# Substitutions in a minibinder against a Nocardia DUF6881 protein

The surface this binder covers lies along a helix near the end of the DUF6881 domain-containing protein from Nocardia otitidiscaviarum and extends onto neighboring strands and a loop. It mixes aromatic and aliphatic side chains with charged ones.

Target sequence: MGSGGRGRSPEPGMRYRRTTIEDAKSTEATGIFVEFDARGIERRRVEHFRDGSMGFAGVGFSTGTTRTSRDPVEPVERTTRRLGVTSADISAEEFQVEWVIAVGEDLG

Starting binder sequence: SLAELLEKGAKFIIFFTKQYIKKLKKIKAGEASEDDIETLEEAGNQLVSGIEMLVKEIKEHLA

Structure prediction before any mutation:
Amino acid sequence: MGSGGRGRSPEPGMRYRRTTIEDAKSTEATGIFVEFDARGIERRRVEHFRDGSMGFAGVGFSTGTTRTSRDPVEPVERTTRRLGVTSADISAEEFQVEWVIAVGEDLG
Amino acid sequence: SLAELLEKGAKFIIFFTKQYIKKLKKIKAGEASEDDIETLEEAGNQLVSGIEMLVKEIKEHLA
């Protein structure tokens, strides 16, 4: 009797956000791209670092120190107040390009 | 540049193809968990969506 959630109908829209950190320390990401659902739960993430390297996480795969955040993504109206940090919504296509590049960069 | 995107795209495809094969081998050996089965499906989904993006970018370049 498993009348489980298979075939659950509502598919929450995914949203995508780019965060740029101008004064990132050498161990911090300088750019963060996230895919998240309507509840703010991250599903995929790409990080760019000052040395030109990248990290990715999500869908059961990850590299380096990059991990999806356990904290829900906050609404844009409650943006960070840190100077030199900007966030903007981006398209799914823009995120997908970054995701493919980050995964491909890690392989080689 | 488009050339750089295609290089990374090819490497992306290699990465997820290797993951797909790895999980498939575990399934054939009777050693796969439910998480392994879900990861196999997701590797396939990643391949389709990545290739679709690359095709779109190539078409846009040629237009």

The 63-residue binder meets this surface with two helices. Each design below alters the working design, meaning the best so far, and is compared with it. All structures, and all calls on whether binding rises, falls or holds, come from computation rather than measurement.

## G9Q, Y20F and I51V

Together, G9Q, Y20F and I51V may make the binder less potent, according to the prediction. In the first helix, Gly9 only grazes the target's Val100, whereas glutamine rests against it. Positions 20 and 51 have no steady target contact before or after. Glutamine could crowd a close approach, or the other substitutions could disturb the binder's own packing, but their effects cannot be separated. The starting sequence remains the working design.

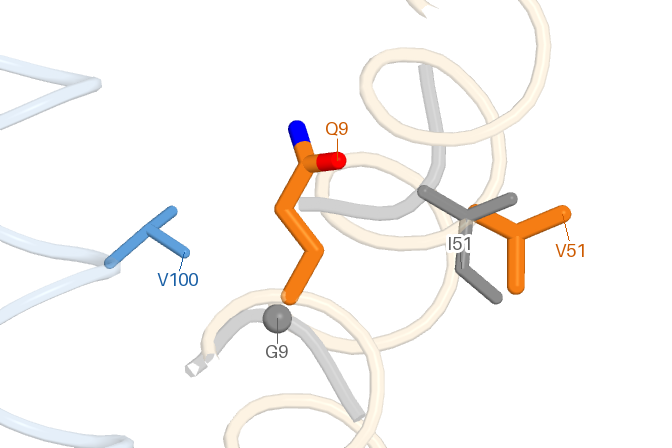
G9Q and I51V with target Val100, showing old side chains in gray, new ones in orange and target residues in blue. Only one of the repeated predictions is pictured each time, with dashes for its possible hydrogen bonds; a bond that most other predictions lack is treated as absent in the text.

## E42T

E42T matches the working design in predicted binding. Glu42, in the second helix, lies against Val59 in the target's loop, and threonine does the same. That contact apparently needs neither a long side chain nor a charge. Glu42 stays.

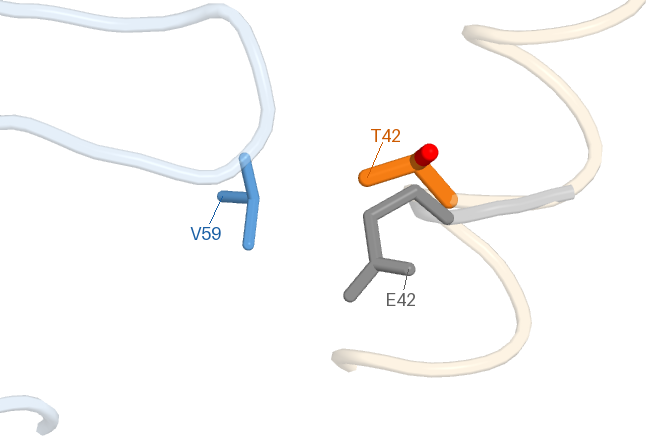
E42T beside target Val59.

## F12R, A43G and Q46L

A first look at F12R, A43G and Q46L suggests a large loss of predicted binding, with no reliable bound arrangement. Phe12 normally sits against the target's Trp99, Val100 and Val103, an oily patch ill suited to arginine. Gln46 touches target Val59 and hydrogen-bonds to Trp99, a bond leucine's side chain cannot make. Ala43 only brushes target Phe61, but glycine tends to destabilize helices. Any of these could contribute, and the set is dropped.

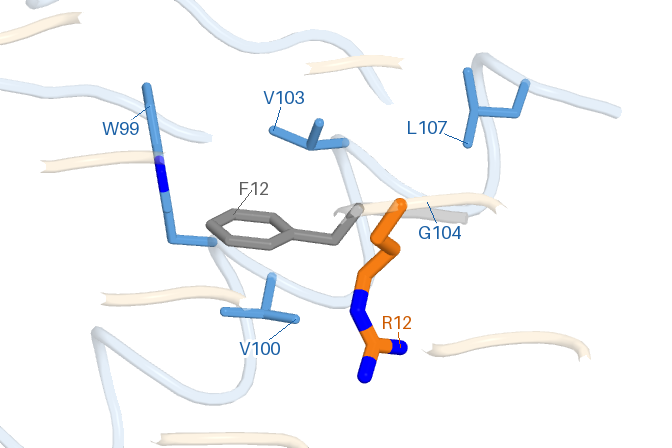
F12R with target Trp99, Val100, Val103, Gly104 and Leu107.

## F12H

With F12H, predicted binding comes out far weaker, and the binder's placement becomes uncertain. Histidine keeps a flat ring but is smaller and more polar than phenylalanine. Since this substitution stands alone, it suggests that the patch formed by target Trp99, Val100 and Val103 needs a sizable nonpolar partner. Phe12 stays.

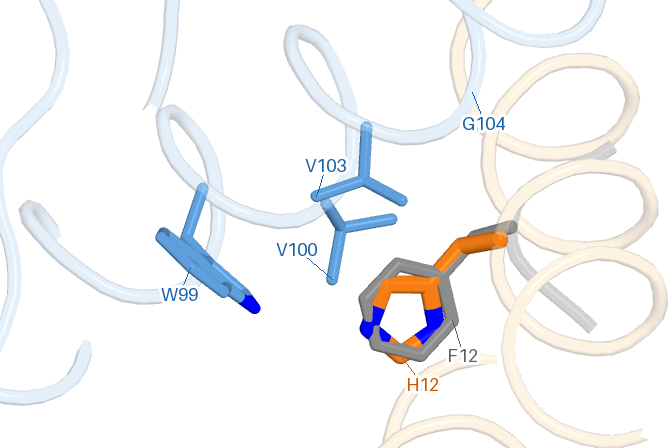
F12H with target Trp99, Val100, Val103 and Gly104.

## K8R

K8R is predicted to make the binder less potent. Lys8, in the first helix, lies along the target's Ile101, Gly104 and Glu105 and forms a salt bridge with that glutamate. Arginine keeps the bridge and the Ile101 contact but loses the close fit against Gly104 and Glu105. Lysine's slimmer tip probably suits this spot better, and it is retained.

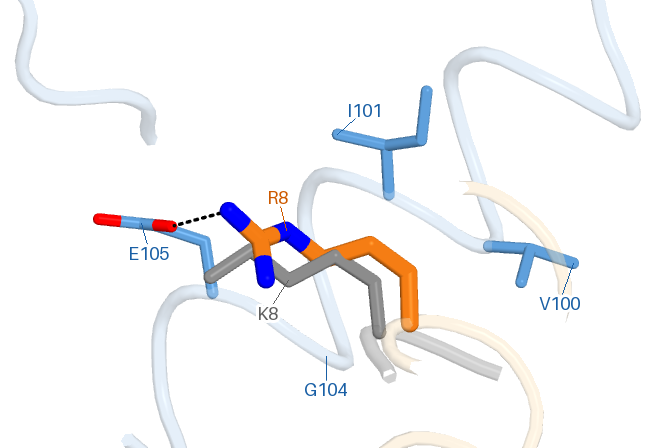
K8R with target Val100, Ile101, Gly104 and Glu105.

## Q46D

Q46D falls far short of the working design in predicted binding, and no dependable complex emerges. Gln46 reaches from the second helix to touch target Val59 and hydrogen-bond with Trp99. Aspartate is shorter, so it may fail to span that gap while putting a charge beside nonpolar groups. Gln46 stays.

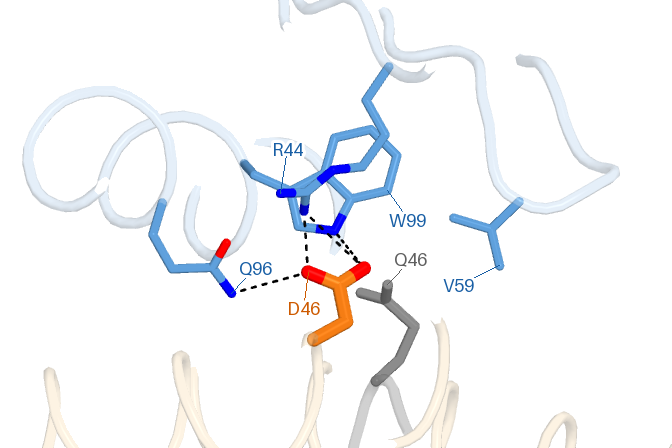
Q46D with target Arg44, Val59, Gln96 and Trp99.

## L5V

L5V seems to hurt modelled binding badly, leaving the bound position unresolved. Leu5, near the start of the first helix, leans on the target's Ile101. Valine is also hydrophobic, but it has less reach and its branch next to the backbone is less comfortable in a helix. Either could explain the loss, and Leu5 is kept.

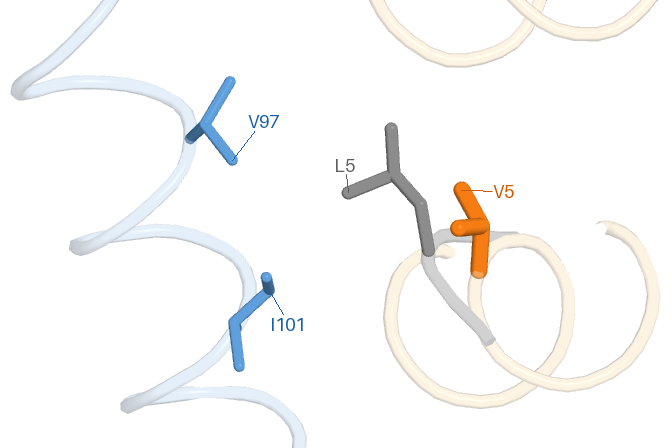
L5V near target Val97 and Ile101.

## F15N

With F15N, binding is predicted to be weaker, and the model gives no trustworthy placement. Phe15 in the first helix nestles among the target's Phe56, Phe61 and Val103, where strand and helix meet. A small, polar asparagine would probably leave this aromatic cluster poorly covered. Phe15 stays.

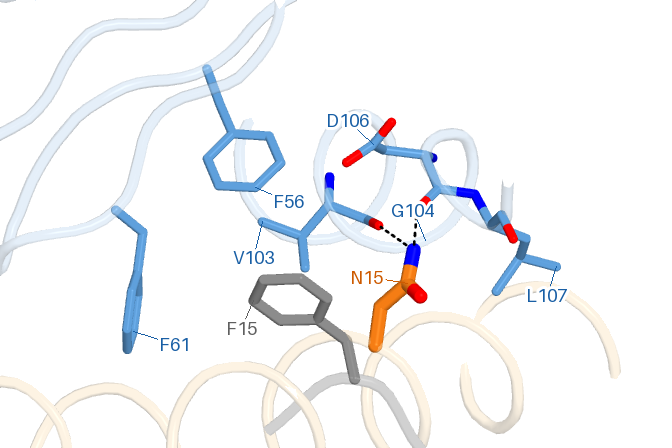
F15N with target Phe56, Phe61, Val103 and nearby helix residues.

## E4R, K23L and M53F

The combination of E4R, K23L and M53F may make the binder more potent, as modelled. Positions 4 and 23 make no steady target contact in either form. In the second helix, Phe53 covers the target's Gln96, Val97 and Val100, just as methionine did. A broad, rigid ring might fit that surface more snugly, but no design isolates it, so the credit belongs to the set. All three enter the working design.

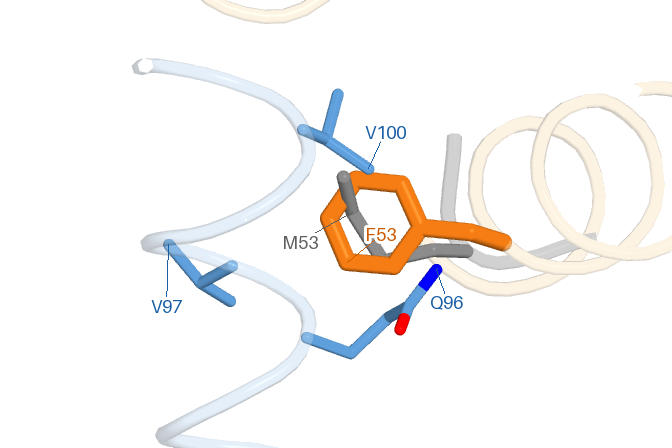
M53F against target Gln96, Val97 and Val100.

## F12I, E42R and Q46F

Set against the new working design, F12I, E42R and Q46F do far worse in predicted binding, with no convincing bound structure. Isoleucine removes the ring facing target Trp99, Val100 and Val103. Phenylalanine at 46 cannot preserve the hydrogen bond to Trp99, and arginine reverses the charge at 42, beside target Val59. The loss agrees with the earlier results at 12 and 46 but cannot be pinned on one substitution. None is kept.

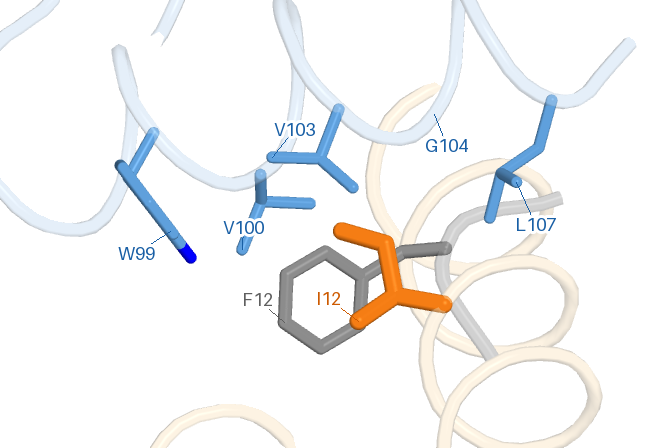
F12I with target Trp99, Val100, Val103, Gly104 and Leu107.

## E38L

E38L looks neutral for predicted binding. Neither side chain at this second-helix position touches the target steadily. Elsewhere, binder Lys11 gains a hydrogen bond to the backbone of target Gly108, Glu42 pairs with target Arg43, and Gln46 settles against target Trp99. These additions bring no clear benefit, and Glu38 stays.

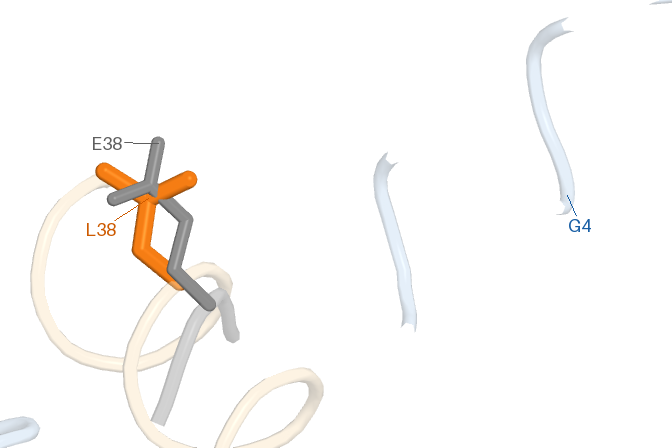
E38L near target Gly4.

## I14L

With I14L, computed binding comes out about equal. Ile14 in the first helix touches the target's Leu107, whereas leucine has no lasting contact. This hydrophobic contact at the edge of the site seems to contribute little. The working design keeps Ile14.

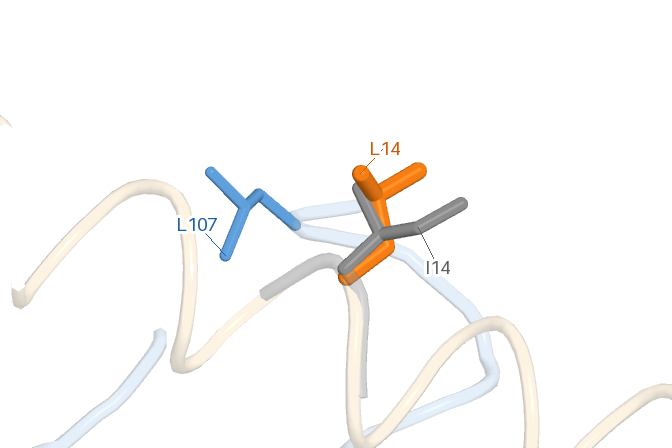
I14L beside target Leu107.

## K56M

K56M is expected to leave the binder about equally potent. Lys56, late in the second helix, forms a salt bridge with the target's Glu93, and methionine gives it up without finding another partner. Exposed salt bridges often add little because water competes for both charges, which may apply here. Lys56 stays.

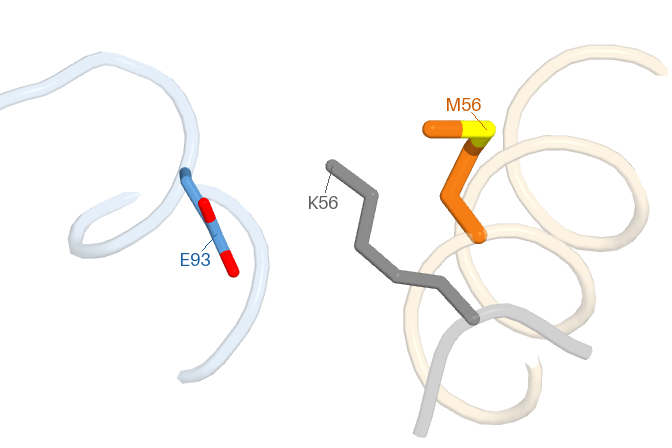
K56M near target Glu93.

## S49E

S49E outperforms the working design in predicted binding. Ser49 in the second helix only skims target Gln96, while glutamate lightly touches both Gln96 and Arg43. A negative charge near that arginine may help, although Glu49 forms no salt bridge itself.

Other contacts appear too: binder Arg4 pairs with target Glu105, Glu42 pairs with target Arg43, and Lys11 hydrogen-bonds to the backbone of target Gly108. The latter two also arose with the neutral E38L, so they are unlikely to explain the gain alone. S49E is carried forward.

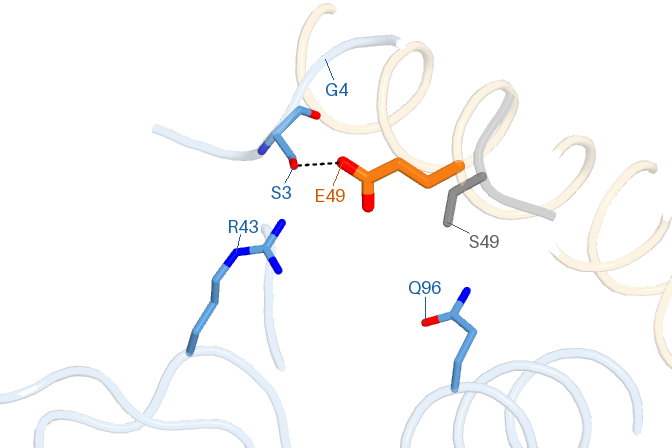
S49E with target Ser3, Gly4, Arg43 and Gln96.

## L47I

At a glance, L47I leaves predicted binding about where it was. Position 47 in the second helix has no steady target contact with either residue. Around it, the binder's Leu5 and Phe16 gain contact with target Ile101 and Val59, respectively. Meanwhile Glu42 loses its bridge to target Arg43, and Gln46 and Phe53 ease away from target Trp99 and Gln96. The shifts may offset one another, and Leu47 stays.

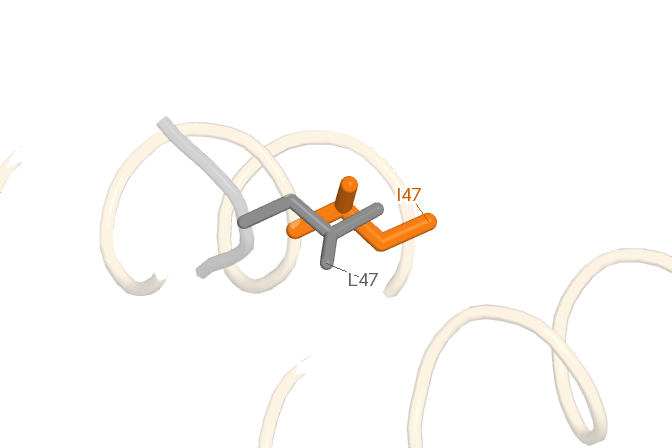
Close-up of L47I, with no target residue near enough to be drawn.

## Q19K

With Q19K, modelled binding is about the same. Glutamine and lysine at this first-helix position both rest on the target's Phe61, probably through the carbon stems they share. Binder Asn45 also picks up a contact with target Arg8, to no evident advantage. Gln19 is retained.

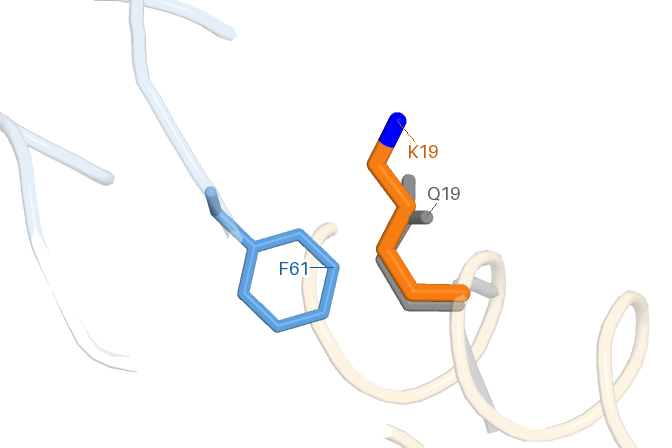
Q19K against target Phe61.

## E57K

E57K may render the binder more potent, the prediction indicates. Glu57, near the end of the second helix, holds a negative charge close to the target's Glu93. Lysine turns that repulsion into a salt bridge, and the gain comes even though binder Arg4 loses its bridge to target Glu105. Given the neutral K56M result, relieving the repulsion may matter more than adding the bridge. E57K joins the working design.

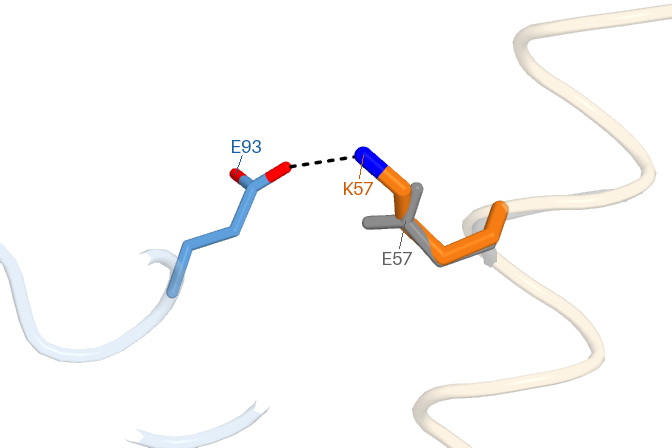
E57K beside target Glu93.

## T39I

T39I is level with the working design in predicted binding. Threonine and isoleucine, both branched next to the backbone, sit against the target's Gly60 and Phe61 from the second helix. Binder Ala43 loses its contact with Phe61, which may cancel any benefit from the oilier side chain. Thr39 stays.

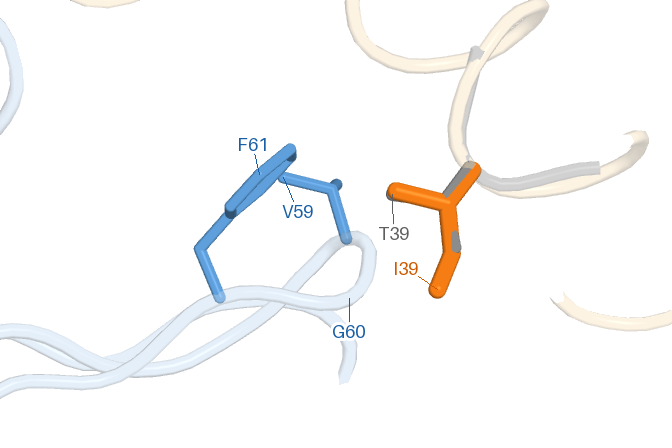
T39I with target Val59, Gly60 and Phe61.

## The final design

The best design overall carries E4R, K23L, S49E, M53F and E57K. Its predicted binding is far stronger than that of the starting binder, and its interface is modelled with confidence.

Final binder sequence: SLARLLEKGAKFIIFFTKQYIKLLKKIKAGEASEDDIETLEEAGNQLVEGIEFLVKKIKEHLA

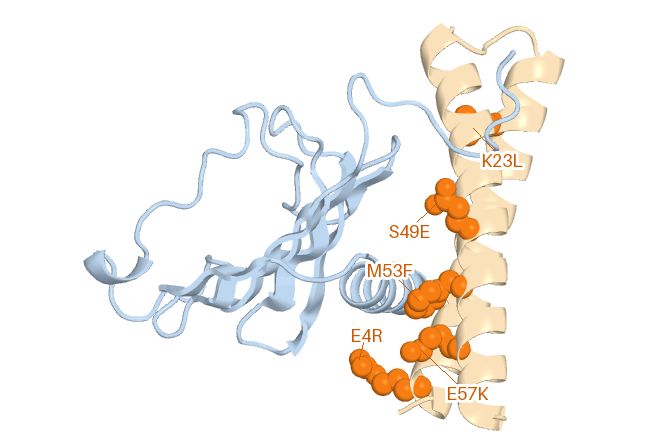
The final complex, with the target in pale blue, the binder in pale orange and side chains that differ from the start as orange spheres.

## What this target wants from a binder

The predictions favor large nonpolar side chains along the binder's first helix: Phe12 on the target's Trp99, Val100 and Val103, Phe15 among target Phe56, Phe61 and Val103, and Leu5 reaching target Ile101. Lysine at position 8 is preferred to arginine for lying along the target helix while pairing with its Glu105.

On the second helix, they favor Gln46, a long, neutral hydrogen-bonding partner for target Trp99. Phe53 suits the surface around target Val97 and Val100, though its gain is shared with Arg4 and Leu23. Charges do best when they complement their surroundings, with Glu49 near target Arg43 and Lys57 facing target Glu93. Binder Glu60 also lies near Glu93, a possible repulsion that remains untested.

Positions 14, 19, 38, 39, 42, 47 and 56 each tolerate the single substitution tried there. What the predictions argue against is putting smaller or more polar side chains on the hydrophobic patches facing positions 5, 12 and 15, replacing Gln46 with a short acid, and leaving an acid at 57 opposite the target's Glu93.